# Editing a nanobody against peptide deformylase

The target is peptide deformylase from the Rhizobium/Agrobacterium group: MTVRKIVSSLNRMLRQRSALVSLEDRTIGALVKDMLDTMYAAGGLGLAAVQIGVLKQVIVVDLSGGVPPSPQIFINPEVIEASGEQVVFREGCLSLPGVMVNVKRPANVHVRYRSIDGEVSEIMAHGLLAICLQHEIDHLDGVLITDHVSPEEF

The starting nanobody, numbered sequentially along its chain: EVQLVESGGGVVQPGRSLRLSCAASGFSISSYNMHWVRQAPGKGLEWIGNILYFDYKFYNPSLKSLVTISRDDSTNTLYLQMNSLRAEDTAIYYCARDDKKFFYRFYFDYWGKGTLVTVSS

Predicted structure:
Amino acid sequence: MTVRKIVSSLNRMLRQRSALVSLEDRTIGALVKDMLDTMYAAGGLGLAAVQIGVLKQVIVVDLSGGVPPSPQIFINPEVIEASGEQVVFREGCLSLPGVMVNVKRPANVHVRYRSIDGEVSEIMAHGLLAICLQHEIDHLDGVLITDHVSPEEF
Amino acid sequence: EVQLVESGGGVVQPGRSLRLSCAASGFSISSYNMHWVRQAPGKGLEWIGNILYFDYKFYNPSLKSLVTISRDDSTNTLYLQMNSLRAEDTAIYYCARDDKKFFYRFYFDYWGKGTLVTVSS
């Protein structure tokens, strides 16, 4: 079990674009294990690799809320289609402790990704999964939930 | 044909250790999420823990310090190591295969017939 330190939003690394993971990258298995250990220890529903200081396009998500836990791993995830329908959800972030932001996002997204065994897969994400995937994919592009705050809220 | 066969059960004294085996056939154990579940006399099923196809493990929090799950891909066998056994650990122990296509883990598609462990002085 290796719990990593979560990078604070004040760290410029969170603003960097994460690199695509090649099929030849043999470090991904160990990275995913560290990400899951870190996410569960912090009580998070999702984590991007940059949040533990690794600029690679890897995210982990577990929305099961049940026994057993059910983690999902998304490598090189890409939103290939997003719904016109929008929802507002109050989001937190492990890199922004104590901060909650109302974020408006497409209600549904079609995501293409690679699984940890190398298979290319697609998922039609709805509800909390759609929100969580978009949140974590934003991290891979250096985008934080505070970037979604409308200027009109002043 | 997918089969799961548990072994290694029997009568054991309190405080001892025991290792259970689950021999899998008809599929590669390294390609699925594998679980251990038990049922004590007169009780419902209790999930013990799992090992995911990418070698990540989860344990029931109440058992975490007492059990270890492992697998040997070369023999296609799943293991449950149990330590410091107590009378309440008396149960039929099952291994189960998880269809990784579902987000929720309630849907085990194949089960073994179980092996009985009796902890008795």

All structures and binding effects here are computed rather than measured, so they may be mistaken.

1. How does F58L+F102S+F103Q rate as a change to binding? Beneficial, by prediction, and the variant becomes the parent sequence. In the binder's CDR2 loop, Leu58 rests against target Tyr40, Pro69 and Pro71 as Phe58 did, so this nonpolar patch seems not to require a ring. In CDR3, Ser102 gives up a faint contact with target Ser70, and Gln103 keeps target Ile123 but leaves Gln72. Binder His35 also loses target Pro68. These contacts do not explain the gain, and no single edit can take the credit.

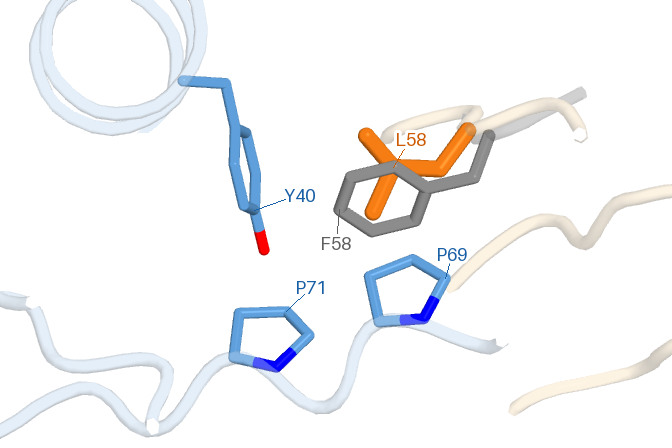
F58L beside Tyr40, Pro69 and Pro71, with the old side chain gray, the new one orange and target residues blue. The close-ups each come from a single predicted structure, whose polar contacts are dashed; the discussion ignores those that don't recur across predictions.

2. Is Y56L+L58V a gain, a loss or neutral for binding? A large predicted loss, so the parent sequence stays. Binder Tyr56 had lain against target Lys33, Leu36 and Asp37, hydrogen bonding to both the side chain and backbone of Asp37. Leucine's side chain cannot make those bonds, and valine at 58 has less reach. Either could matter, but the variant cannot be reliably placed on the target.

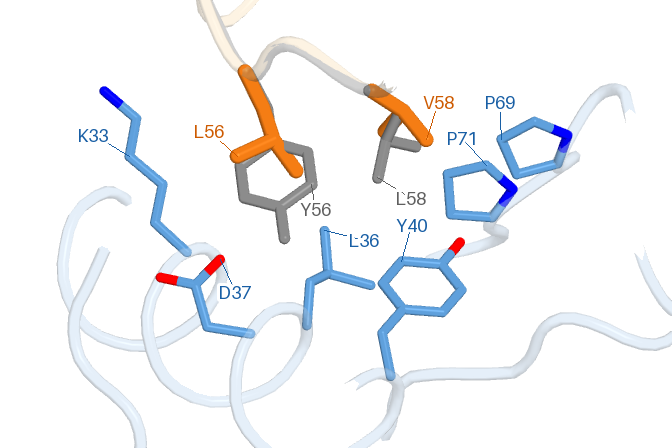
Y56L+L58V laid onto the parent's pose, near target Lys33, Leu36, Asp37, Tyr40, Pro69 and Pro71.

3. Is Y56K+F108T an upgrade? No, it is modelled as a steep downgrade, again without a trustworthy placement. Binder Phe108 had no stable target contact, so suspicion falls on trading the Tyr56 ring and hydroxyl for a flexible positive charge near target Lys33. Still, Phe108 might support the binder's own structure.

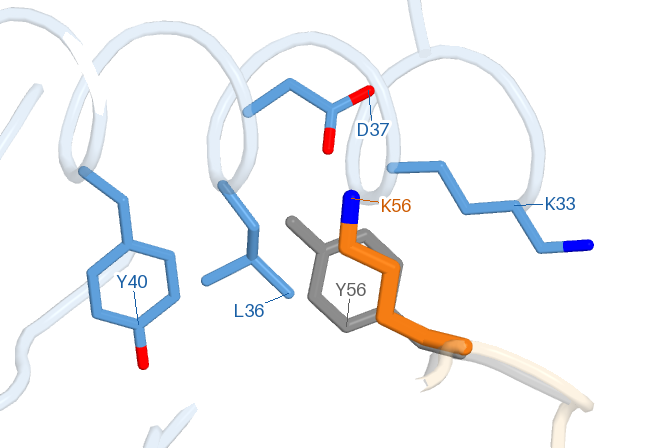
Y56K laid onto the parent's pose, near target Lys33, Leu36, Asp37 and Tyr40.

4. How should F54L+K100G+Q103F be rated? Very harmful, the prediction says, and the variant's position is uncertain. In the parent sequence, Phe54 fits against target Val32, Leu36, Ile73 and Ile116, Lys100 forms a salt bridge with target Asp117, and Gln103 meets target Ile123. Since Q103F restores a starting residue, reduced hydrophobic coverage and the missing charge are likelier causes, though neither is isolated.

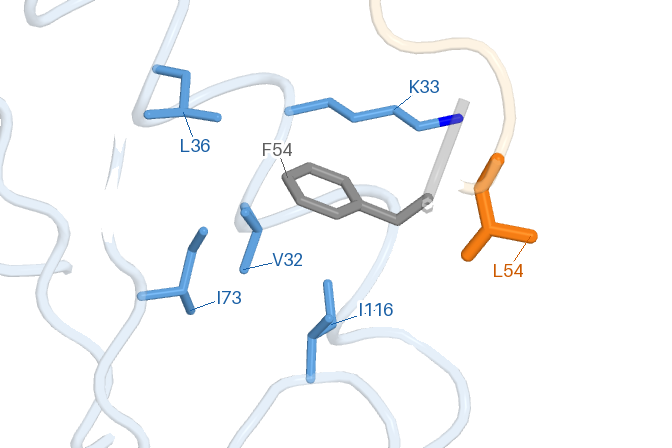
F54L laid onto the parent's pose, among target Val32, Lys33, Leu36, Ile73 and Ile116.

5. Does R105P+F106W count as gain, loss or neutral? A large computed gain, and both edits are carried forward. Binder Arg105 had touched target Ser64 and hydrogen bonded to its backbone. Pro105 instead sits against target Pro68, which Trp106 contacts as Phe106 did. Binder Lys101 also gains a salt bridge with target Glu119. Proline may stiffen CDR3 while tryptophan offers the target's proline a broader aromatic face, but their shares are unknown.

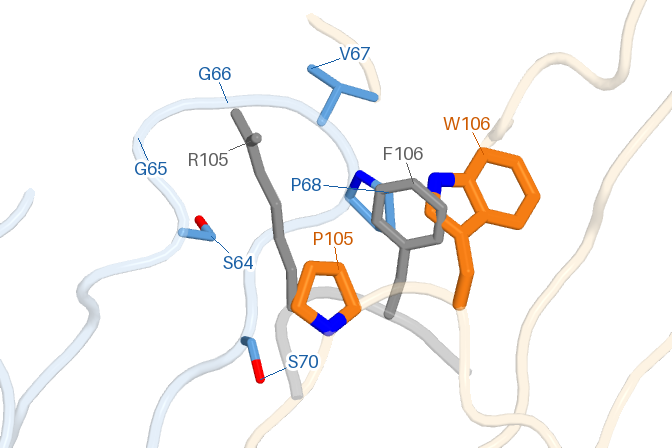
R105P+F106W beside target Ser64, Val67, Pro68 and Ser70.

6. Is D98S+Y104D an upgrade? Yes, a predicted upgrade, and both edits join the parent sequence. Binder position 98 has no lasting target contact before or after, and Asp104 drops the light touch of Tyr104 on target Ser70. The contacts leave this improvement unexplained.

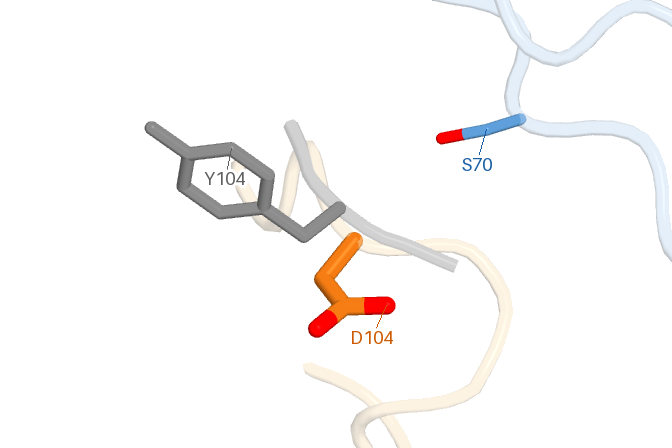
Y104D near target Ser70.

7. How does Y53R+K101T rate for binding? It is expected to be harmful. Binder Tyr53 only grazed target Ser115, Ile116 and Asp117, whereas Arg53 settles against Asp117 in a salt bridge. Meanwhile, binder Thr101 loses the bridge to target Glu119 and finds no stable replacement. Either edit could be responsible, and a new charge pair evidently does not guarantee a better design.

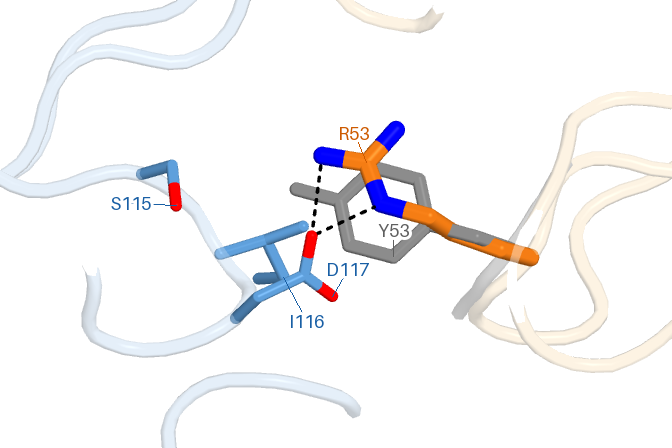
Y53R beside target Ser115, Ile116 and Asp117.

8. Would you call L58N a gain, a loss or neutral? A large loss, as modelled. Binder Leu58 covered target Tyr40, Pro69 and Pro71, but Asn58 keeps only Pro69. New contacts elsewhere fail to compensate: binder Leu52 with target Pro71, binder Tyr56 with target Tyr40, and a hydrogen bond from binder Trp106 to the target's Val67 backbone. Asparagine is close to leucine in size, so its polarity is probably what suits this patch poorly.

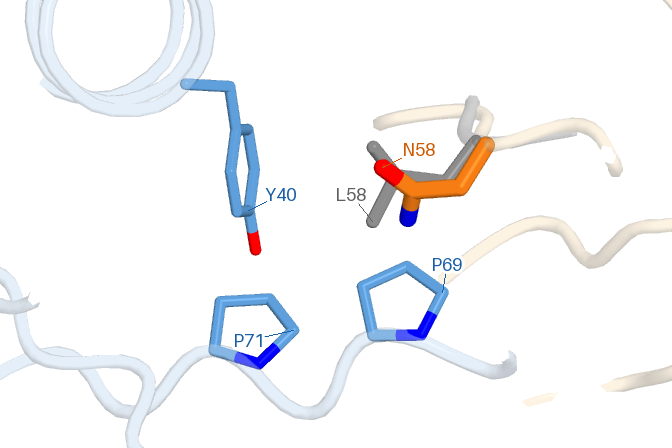
L58N beside target Tyr40, Pro69 and Pro71.

9. Is K101G an upgrade? No, a predicted downgrade. The salt bridge to target Glu119 disappears and binder Gly101 merely brushes target Gln72, although the backbone of binder Ser102 gains a hydrogen bond to target Ser70. Having no side chain here may cost contact or leave CDR3 too flexible.

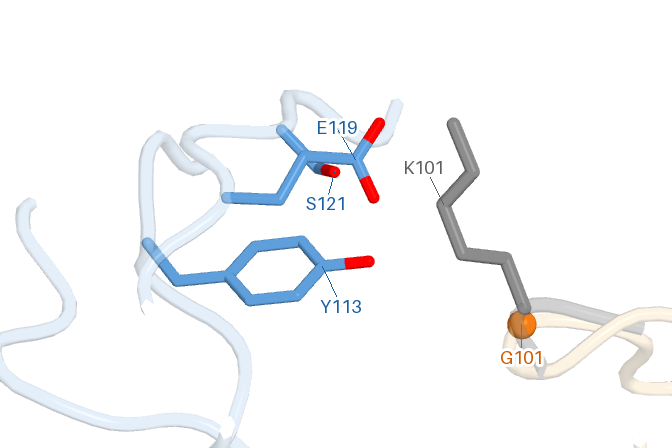
K101G near target Tyr113, Glu119 and Ser121.

10. How would you rate K101N? Neutral, by prediction, and the parent sequence stays. Binder Asn101 also gives up target Glu119, lightly touching Tyr113 and Ser121 instead, while binder Tyr53 gains a hydrogen bond to the target's Ile116 backbone. The bridge therefore looks replaceable, and lost charge alone is unlikely to explain the glycine result.

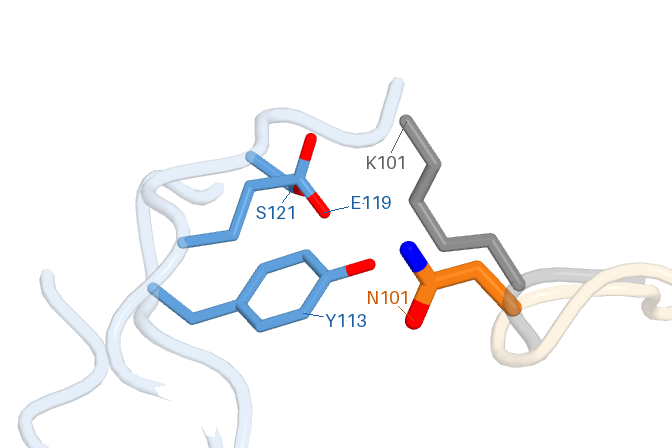
K101N near target Tyr113, Glu119 and Ser121.

11. Is Y107D a gain, a loss or neutral? A computed gain, and it enters the parent sequence. Neither tyrosine nor aspartate at this CDR3 position holds a contact with the target, so contacts offer no explanation. An effect on loop shape or overall charge is possible.

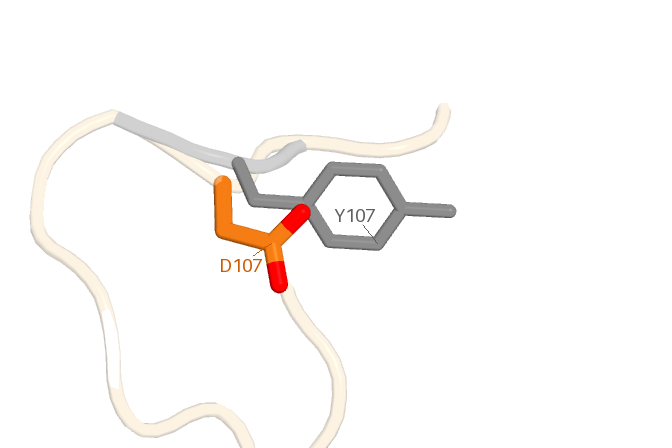
Y107D, with no target residue close enough to be drawn.

12. Is S102G+W106R an upgrade? No, a severe downgrade is predicted. Binder Gly102 loses slight contacts with target Ser70 and Gln72, while binder Arg106 still reaches target Pro68. A charged chain may be a poor substitute for tryptophan's flat ring against proline, and glycine may loosen the loop. This round cannot separate the two.

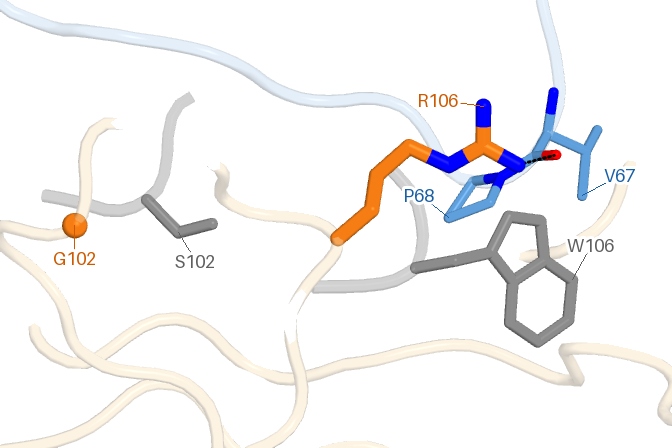
S102G+W106R with target Val67 and Pro68.

13. How does Y56S rate as an edit? Harmful to modelled binding. Binder Ser56 keeps target Lys33 but loses Leu36 and Asp37, hydrogen bonds included. Binder Phe54 also leaves target Leu36 and binder Gln103 leaves target Ile123, though binder Leu52 picks up target Pro71. Serine has a hydroxyl too, so the tyrosine ring probably matters both for covering the helix and for carrying that group to Asp37.

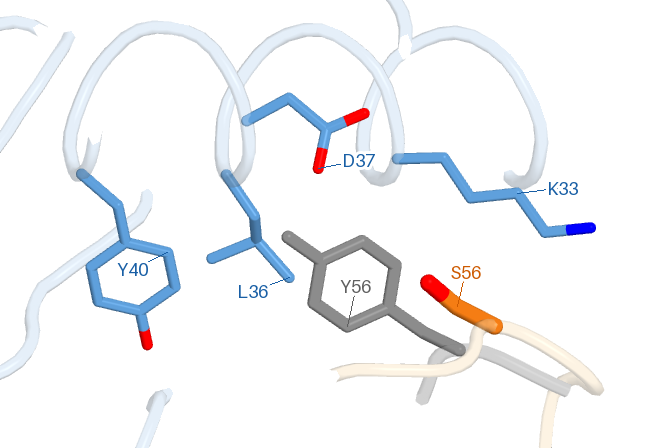
Y56S beside target Lys33, Leu36, Asp37 and Tyr40.

14. Does D55L come out as gain, loss or neutral? Neutral in the prediction, and it is not kept. Binder Asp55 formed a salt bridge with target Lys33 in the starting design, but in the parent sequence it only skims that residue, as does Leu55. So marginal a contact may explain why the charge is dispensable.

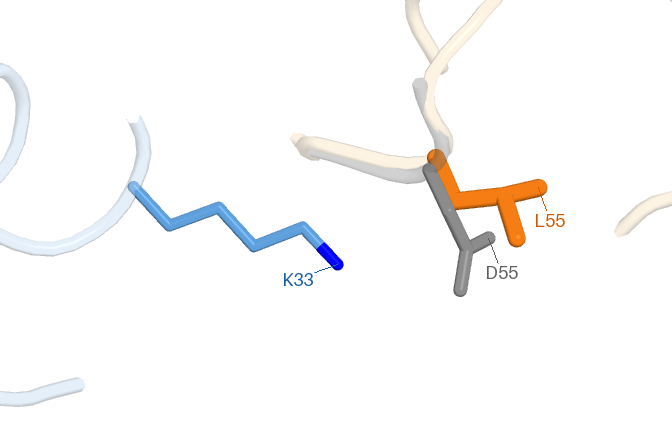
D55L near target Lys33.

15. Is D55N+S102F+Q103L an upgrade? No, more of a predicted sidegrade, and the parent sequence stays. Binder Asn55 remains at the fringe of target Lys33, and binder Phe102 uses its backbone to hydrogen bond with target Gln72. Binder Leu103, like Gln103, lies against target Gln72 and Ile123 and bonds through its backbone to Ser70, which needs no polar side chain. Binder Tyr53 and Lys100 add contacts with target Ile116 and Ser115, respectively, without a clear net benefit.

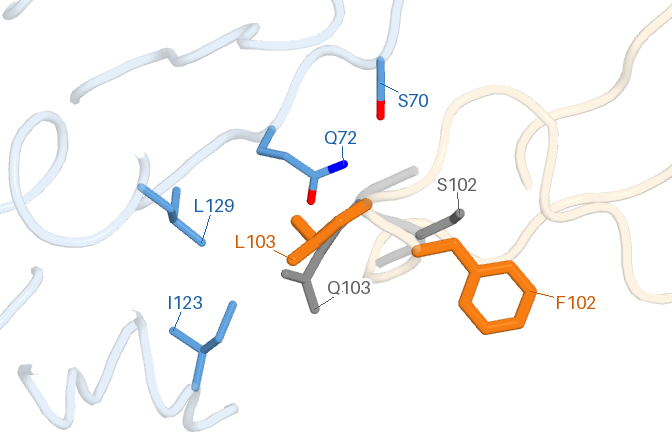
S102F+Q103L near target Ser70, Gln72, Ile123 and Leu129.

The best design comes from round 11, carries F58L+D98S+F102S+F103Q+Y104D+R105P+F106W+Y107D, and is predicted to bind far better than the start: EVQLVESGGGVVQPGRSLRLSCAASGFSISSYNMHWVRQAPGKGLEWIGNILYFDYKLYNPSLKSLVTISRDDSTNTLYLQMNSLRAEDTAIYYCARSDKKSQDPWDFDYWGKGTLVTVSS

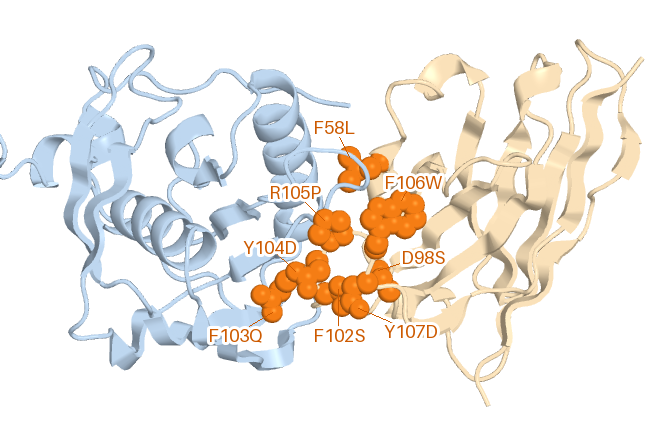
The final complex, with the target pale blue, the binder pale orange and side chains that differ from the start as orange spheres.

Against this target, the predictions favor a CDR2 built around three side chains. Phe54 covers the hydrophobic cluster around target Leu36 and Ile73, though it is never edited alone. Tyr56 supplies a ring and hydrogen bonds at target Asp37. Position 58 suits a sizeable nonpolar residue such as leucine against target Tyr40, Pro69 and Pro71.

The target's loop around Pro68 appears to favor rings, supplied by binder Pro105 and Trp106 together with the unedited framework Trp47. Binder Lys100 and Lys101 meet the acidic patch of target Asp117 and Glu119, although asparagine serves about as well at 101. Binder position 55 is tolerant, and glutamine or leucine appears acceptable at 103. Aspartate is favored at 107, as is the pair Ser98 and Asp104, for reasons the contacts do not reveal.

The predictions argue against shrinking binder Tyr56, putting a polar residue like asparagine at 58, or placing glycine at 101. Less certainly, because the edits come in combinations, they also disfavor leucine at 54, glycine at 100 or 102, and arginine at 106.